Interviewer: The starting design is a 124-residue nanobody against a Luteibacter protein containing an antitoxin Xre/MbcA/ParS-like toxin-binding domain.

The target sequence is: MADRIMRRIADLAYGIDPDHQAVWDWLLLTPIQELGGRTAVEIALAGEGECVVSLLESVAAGKRNL

The nanobody starts as: DVQLVESGGGLVQPGGSLRLSCAYSGSGLRLLAGDWYRQAPGKERELVAGILSLSEDYADSTNYADSVKGRFTISRDSAKNTVYLQMNSLKPEDTAVYYCNAVLLRGGRAERYWGQGTQVTVSS

Computed backbone of the complex, before any changes:
Amino acid sequence: MADRIMRRIADLAYGIDPDHQAVWDWLLLTPIQELGGRTAVEIALAGEGECVVSLLESVAAGKRNL
Amino acid sequence: DVQLVESGGGLVQPGGSLRLSCAYSGSGLRLLAGDWYRQAPGKERELVAGILSLSEDYADSTNYADSVKGRFTISRDSAKNTVYLQMNSLKPEDTAVYYCNAVLLRGGRAERYWGQGTQVTVSS
């Protein structure tokens, strides 16, 4: 379950920024202010990864900025 | 109580090989990413190789500095709590202190940890 959400999150992030290292740094270490200051990976492994998917889908649609 | 210990460094002739190990220890740890950095005397520390281990179902993603691509291979063994750097076709410019860095998950928190470093010297 969490593995599929992780893959989805990574795929969306790569679609926004194909720089692999930037995506890794964001996934692992960048607090997401809108989601309580946790990183994407922490949120996903807590079972709440759909929130990160929704955020990234909004960024990809041009409705939010990084 | 989280510890990262590098080993496997040493003196080797040009063209030789070494394998570095980074063992991480502590209770309830999951590796999310492992990186090797190096720092030569008088130079800034640089990323050498990284491995991203987000999922059991997906192959790990790897990344390499251009200067080592094709010669170095990063890997991991979760059963042994270890990240490896296989270094082949070593050159004098590979001489540096090599540092392990890992992002480990414990108790729902992902944190970055550094090892102490291991010296690699490539000399005739």
């Amino acid at each position: 379950m969490a593995d599929r959400i992780m893959r989805r999150i990574a795929d969306l992030a790569y679609g926004i920024d194909p720089d692999h290292q930037a995506v890794w740094d964001w996934l692992l270490l960048t607090p997401i202010q809108e989601l309580g200051g946790r990183t994407a990976v922490e949120i996903a492994l807590a079972g709440e990864g759909e929130c990160v998917v929704s955020l990234l889908e909004s960024v990809a649609a041009g409705k939010r900025n990084l | 109580d989280v510890q990262l210990v590098e080993s496997g460094g040493g003196l080797v002739q040009p063209g030789g090989s070494l394998r570095l190990s980074c063992a991480y220890s502590g209770s309830g740890l999951r590796l999310l990413a492992g990186d090797w950095y190096r720092q030569a005397p008088g130079k800034e520390r640089e990323l050498v190789a990284g491995i991203l281990s987000l999922s059991e179902d997906y192959a790990d993603s790897t990344n390499y500095a251009d200067s080592v691509k094709g010669r170095f291979t990063i890997s991991r063994d979760s059963a042994k709590n270890t990240v490896y750097l296989q270094m082949n076709s070593l050159k004098p410019e590979d001489t540096a202190v090599y540092y392990c860095n890992a992002v480990l998950l414990r108790g729902g928190r992902a944190e970055r940890y550094w090892g102490q470093g291991t010296q690699v010297t490539v000399s005739s």

How does it sit?

Designer: All structures and binding changes here are computed predictions, not measurements. Numbering runs sequentially along each chain, with no antibody scheme.

The site is mostly helical. The binder's Leu32 in CDR1, Leu52 in CDR2 and Val103 in CDR3 gather around target Leu28, while its Leu52, Ser61 and Asn63 meet target Trp24. CDR2 also reaches the target's Asp3, Met6 and Arg7, and CDR3 its Leu29, Glu42 and Leu45. Each candidate is compared with the template, the best design so far.

Interviewer: Suppose L54H and R112F go into the binder. What happens to binding?

Designer: It is predicted to weaken. In the template, Leu54 rests on target Met6 and Arg112 on target Leu29. The candidate has no reliable pose, so its contacts cannot tell us which mutation is responsible.

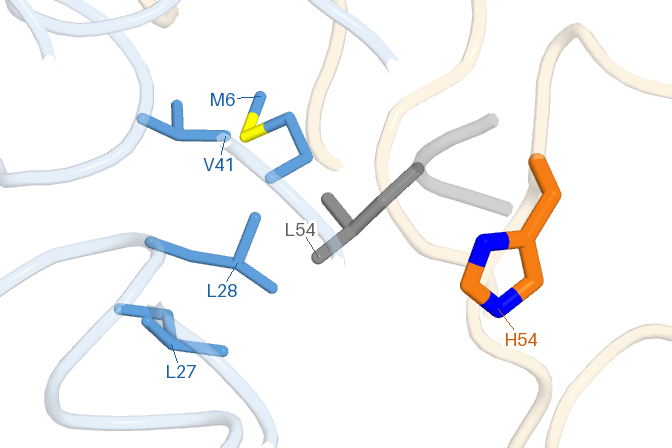
L54H overlaid on the template's pose near target Met6, Leu27, Leu28 and Val41, with the old side chain gray, the new one orange and target residues blue. Only one of the repeated predictions is pictured each time, with dashes for its possible hydrogen bonds; the discussion ignores those that don't recur across predictions.

Interviewer: How would you describe the impact of L52A with L105I?

Designer: Negative, by the prediction. Binder Leu52 covers target Trp24 and Leu28, and Leu105 lies against target Leu45. Alanine may leave that hydrophobic patch underfilled, but the new pose is uncertain and the two mutations cannot be separated.

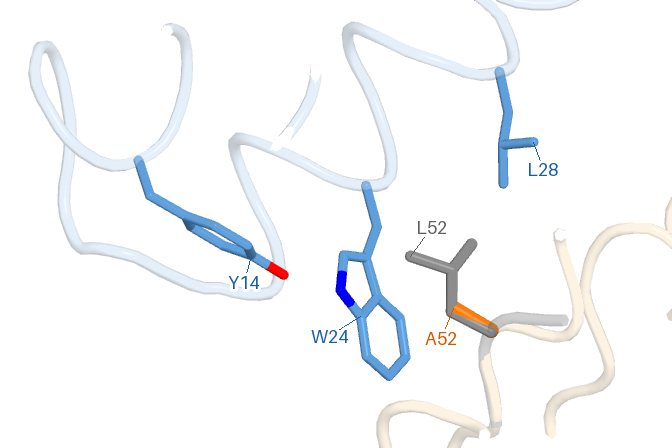
L52A overlaid on the template's pose, with target Tyr14, Trp24 and Leu28.

Interviewer: Could D35Y with A110T boost affinity?

Designer: Yes, predicted binding rises greatly. Binder Asp35 has no steady contact, whereas tyrosine lies against target Trp24. Thr110 keeps alanine's backbone hydrogen bond to target Glu42, adds another bond and packing there, and hydrogen-bonds to the backbone of target Leu28. Both aromatic packing and the added bonds plausibly help, though their shares are unknown. This becomes the template.

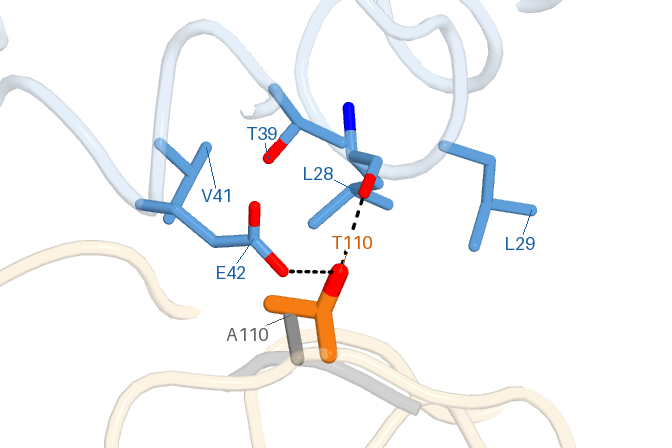
A110T among target Leu28, Leu29, Thr39, Val41 and Glu42.

Interviewer: What happens if A33L is introduced?

Designer: Modelled binding falls sharply. Binder Ala33 only grazes target Leu28, and with leucine the complex cannot be placed confidently. There may be too little room for a larger side chain.

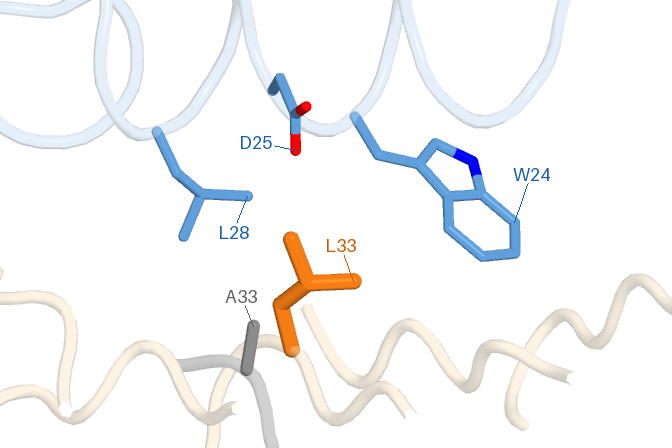
A33L with target Trp24, Asp25 and Leu28.

Interviewer: What is the impact of Y35N with G50S?

Designer: It is predicted to be negative. Binder Ser50 packs against target Trp24, which glycine hardly reaches, and hydrogen-bonds to target Gln21. Binder Arg109 also gains a salt bridge to target Glu42. But Asn35 gives up tyrosine's contact with the tryptophan and merely brushes Gln21, a loss that may outweigh those gains.

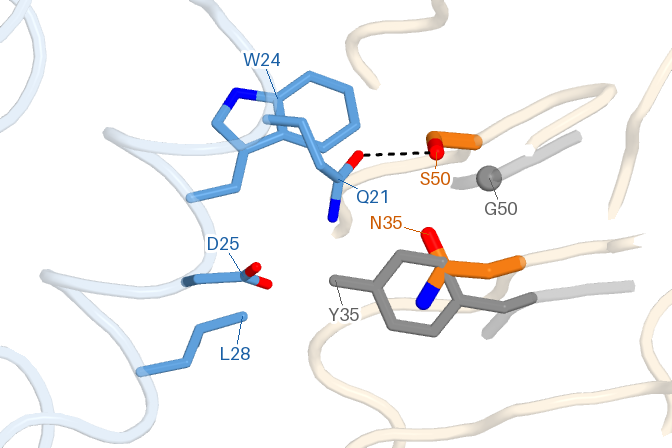
Y35N and G50S with target Gln21, Trp24, Asp25 and Leu28.

Interviewer: Could G50N with R109L strengthen binding?

Designer: No, computed binding is much weaker. Asn50 only skims target Gln21, and Leu109, like the arginine, scarcely meets target Glu42. Binder Tyr35 and Asn63 come off target Trp24, and Leu52 off target Leu28. Tyr35 instead hydrogen-bonds to target Asp25 and binder Leu54 reaches Trp24, apparently a poor exchange.

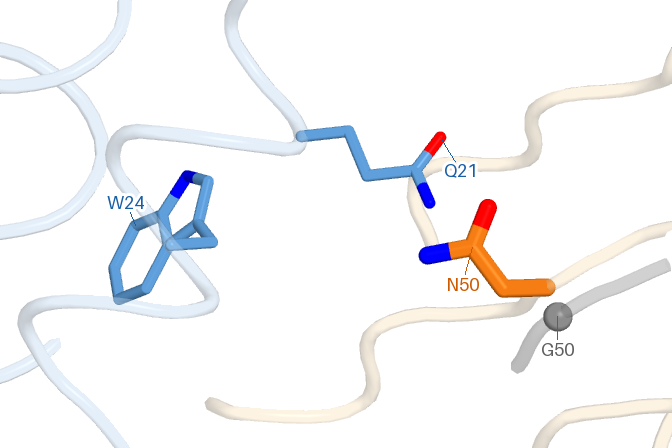
G50N with target Gln21 and Trp24.

Interviewer: Suppose G50R goes in alone. What then?

Designer: Binding is expected to weaken. The arginine makes only glancing contact with target His20 and Gln21. Again binder Leu54 reaches target Trp24, while Tyr35, Asn63 and Leu52 lose the same packing as before. I infer that glycine leaves its neighbours room to settle onto the target.

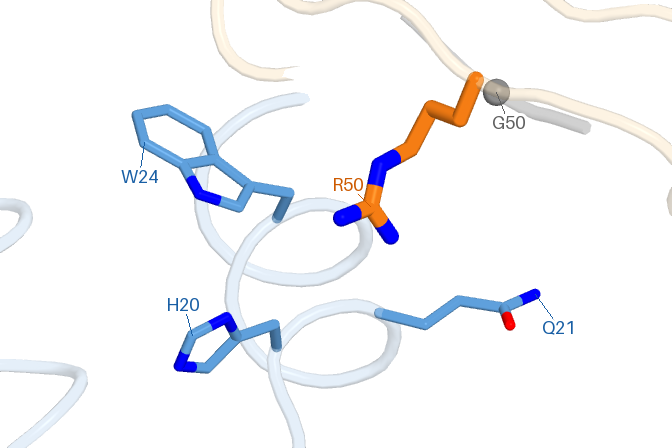
G50R with target His20, Gln21 and Trp24.

Interviewer: How would you describe the effect of Y35F?

Designer: Negative, in the model. Phenylalanine still lies against target Trp24, and binder Ser55 gains a hydrogen bond to target Asp3. Tyrosine's hydroxyl seems to matter, but the contacts do not show why.

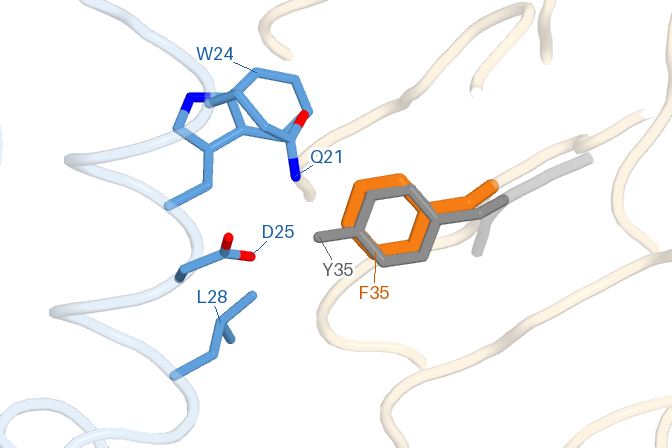
Y35F with target Gln21, Trp24, Asp25 and Leu28.

Interviewer: Could Y58R with G108K raise affinity?

Designer: No, predicted affinity drops. Binder Tyr58 rests against target Arg7, and arginine puts a second positive charge there, which probably repels. Lys108, like the glycine, hardly reaches target Glu42. New contacts from binder Tyr35 to target Gln21 and from Ser55 to target Asp3 apparently fail to compensate.

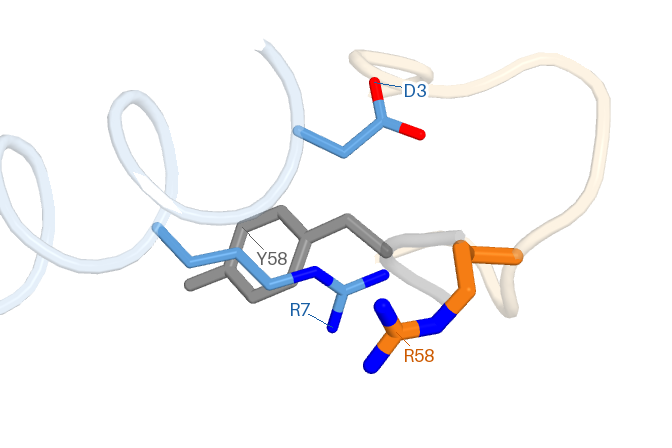
Y58R with target Asp3 and Arg7, the template overlaid on the candidate's pose.

Interviewer: What if I51V and Y58N are introduced?

Designer: The model expects weaker binding. Binder position 51 stays at the fringe of target Trp24, while Asn58 loses the packing on target Arg7 and finds no steady partner. Both replacements of Tyr58 suggest its ring is useful, though neither comes alone.

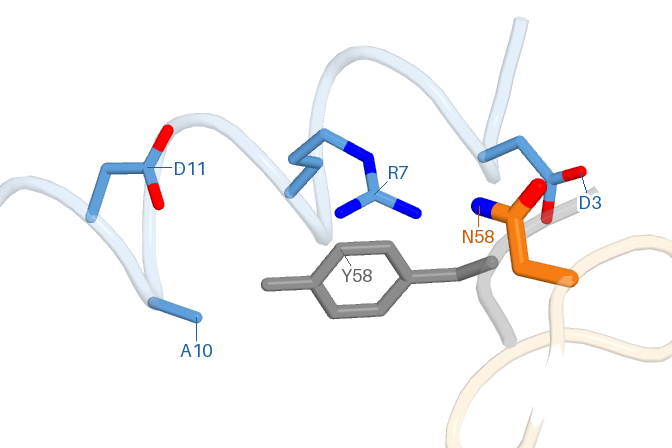
Y58N with target Asp3, Arg7, Ala10 and Asp11.

Interviewer: What impact does R30S have?

Designer: A negative one, as computed. Binder Arg30 brushes target Leu45, and serine has no lasting contact. Yet binder Ser55 gains a hydrogen bond to target Asp3, and Arg109 a salt bridge to target Glu42, so the contacts explain this poorly.

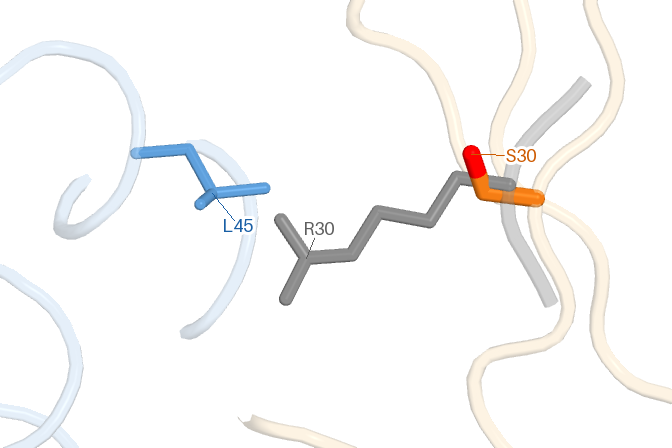
R30S with target Leu45.

Interviewer: Could Y35V boost binding?

Designer: No, it is predicted to reduce it. Valine still meets target Trp24, and binder Asn63 gains contact with target His20. As with phenylalanine, touching the tryptophan seems insufficient to replace the full tyrosine side chain.

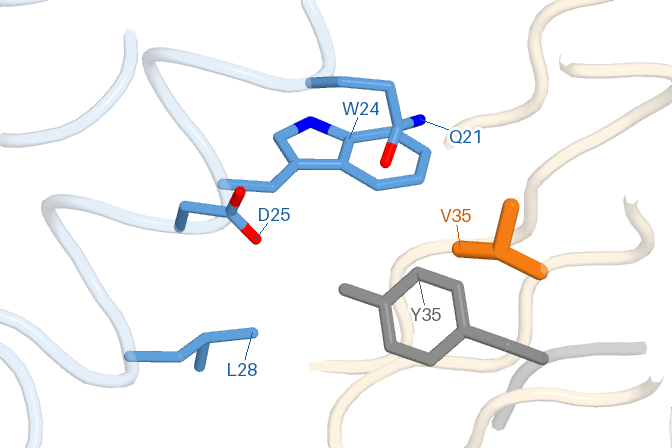
Y35V with target Gln21, Trp24, Asp25 and Leu28.

Interviewer: Suppose the binder takes E56D and L105Y. What happens?

Designer: Predicted binding improves. Binder Glu56 lightly touches target Asp3, while the shorter aspartate has no steady contact, which might ease repulsion between the acids. Tyr105 keeps leucine's packing against target Leu45 and offers a broader surface. Either could be responsible, and both enter the template.

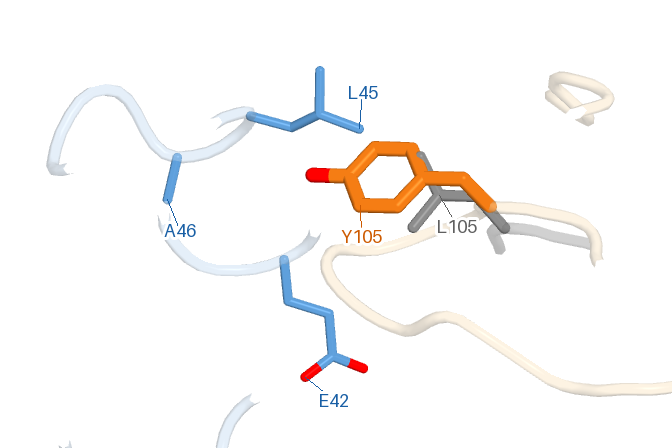
L105Y with target Glu42, Leu45 and Ala46.

Interviewer: How would you describe the impact of T110S with R112Y?

Designer: Negative, the prediction says. Ser110 keeps threonine's contacts with target Glu42 but loses the hydrogen bond to the backbone of target Leu28. In this template, Arg112 forms a salt bridge with target Asp25, which tyrosine trades for packing on target Leu29. Either lost interaction could matter, even though binder Ala33 now settles against Leu28.

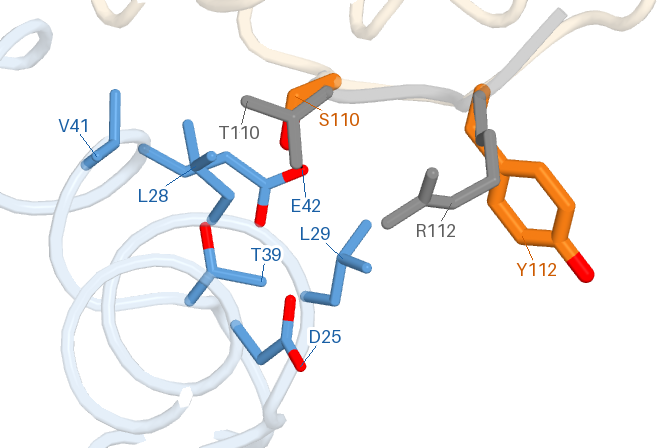
T110S and R112Y with target Asp25, Leu28, Leu29 and Glu42.

Interviewer: Could L31F increase affinity?

Designer: Yes, modelled affinity rises, and the mutation joins the template. Neither leucine nor phenylalanine holds a steady target contact here, but the neighbouring binder Arg30 now packs against target Leu45. The effect may be indirect, through the shape of CDR1.

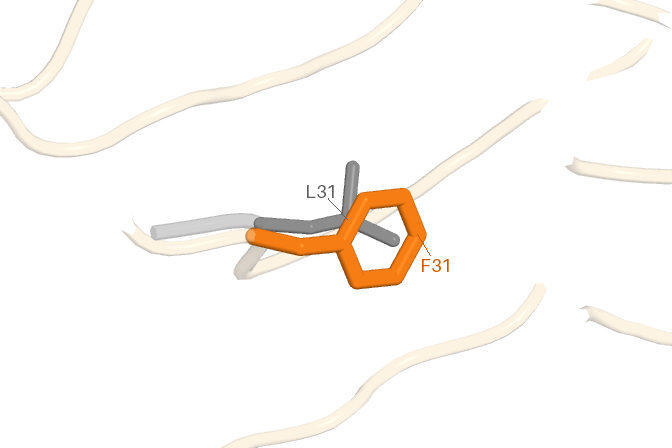
L31F, with no target residue close enough to be drawn.

Interviewer: What happens to binding with T110D?

Designer: It is expected to weaken. Aspartate keeps the backbone bond to target Glu42, packs against it and target Leu28, and hydrogen-bonds to target Thr39. However, it loses threonine's other hydrogen bonds and puts a negative charge beside Glu42. A neutral hydroxyl, able to donate a hydrogen bond, probably suits this spot better.

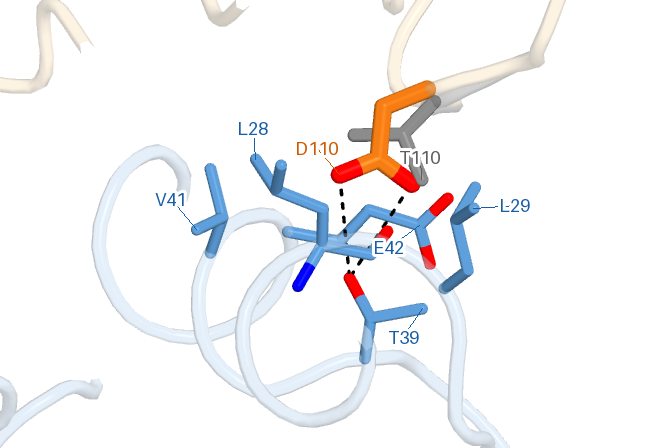
T110D among target Leu28, Leu29, Thr39, Val41 and Glu42.

Interviewer: And the impact of L32I?

Designer: Strongly negative, in the model. Isoleucine still meets target Leu28 and Val41, but binder Val103 comes off target Leu29. Around target Asp3, binder Ser55 loses the hydrogen bond it has in this template, and Asp57 its packing. Binder Arg30 forms a salt bridge there instead, and Asp56 a backbone bond that brings like charges close. Branching nearer the backbone may shift how the whole binder sits.

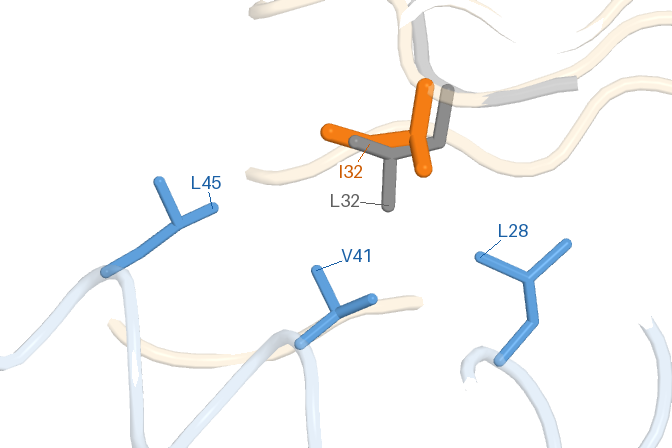
L32I with target Leu28, Val41 and Leu45.

Interviewer: Could L52I tighten binding?

Designer: No, predicted binding is far weaker. Binder Leu52 spans target Trp24 and Leu28, whereas isoleucine holds only Trp24. Binder Tyr35 also leaves that tryptophan, and Ser55 and Asp57 lose contacts with target Asp3. Leucine's shape seems to count, beyond its hydrophobicity.

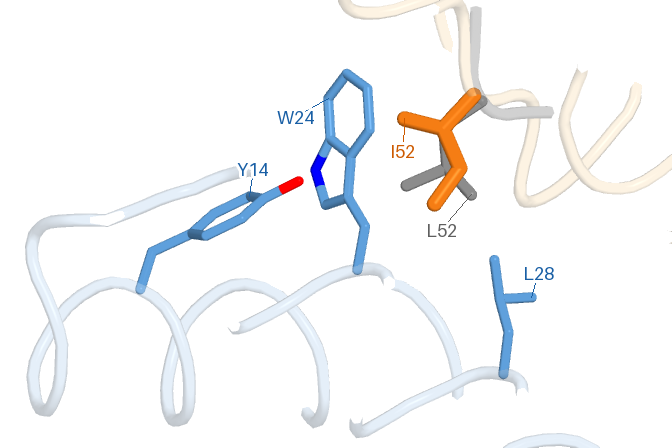
L52I with target Tyr14, Trp24 and Leu28.

Interviewer: Which design comes out best overall?

Designer: The one carrying L31F, D35Y, E56D, L105Y and A110T. It is predicted to bind far better than the start, with moderate confidence in the modelled interface.

Its sequence is: DVQLVESGGGLVQPGGSLRLSCAYSGSGLRFLAGYWYRQAPGKERELVAGILSLSDDYADSTNYADSVKGRFTISRDSAKNTVYLQMNSLKPEDTAVYYCNAVLYRGGRTERYWGQGTQVTVSS

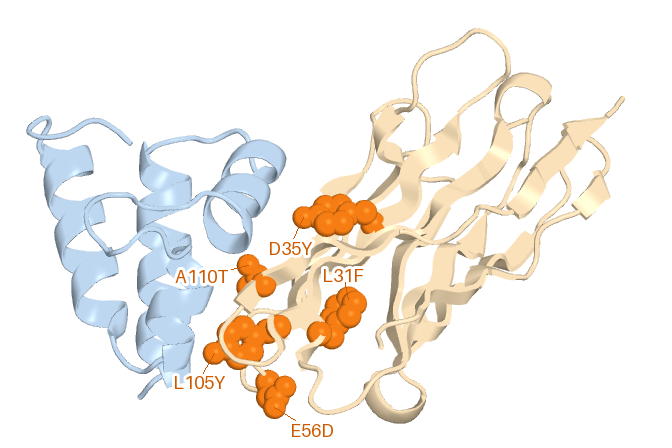
The whole final complex, with the target pale blue, the binder pale orange and side chains that differ from the start as orange spheres.

Interviewer: So what does this target want from a binder?

Designer: The predictions favor closely fitted hydrophobic cover over target Trp24 and Leu28. The binder supplies it with leucines at 32 and 52 and tyrosine at 35, supported by Ser61, Asn63 and Val103. Nearby, they favor keeping binder Ala33 and Gly50 small.

Around that core, they favor threonine at 110, hydrogen-bonding to target Glu42 and the Leu28 backbone. The best design also sets Tyr58 against target Arg7, Tyr105 and Arg30 against target Leu45, and Arg109 and Arg112 in salt bridges with target Glu42 and Asp25, though much of that evidence comes from paired mutations. Binder Phe31 appears to help indirectly.

They disfavor swapping either core leucine for isoleucine, trimming Tyr35, and placing like charges beside target Arg7 or Glu42. Extra contacts at the edges do not appear to make up for disturbed packing at the centre.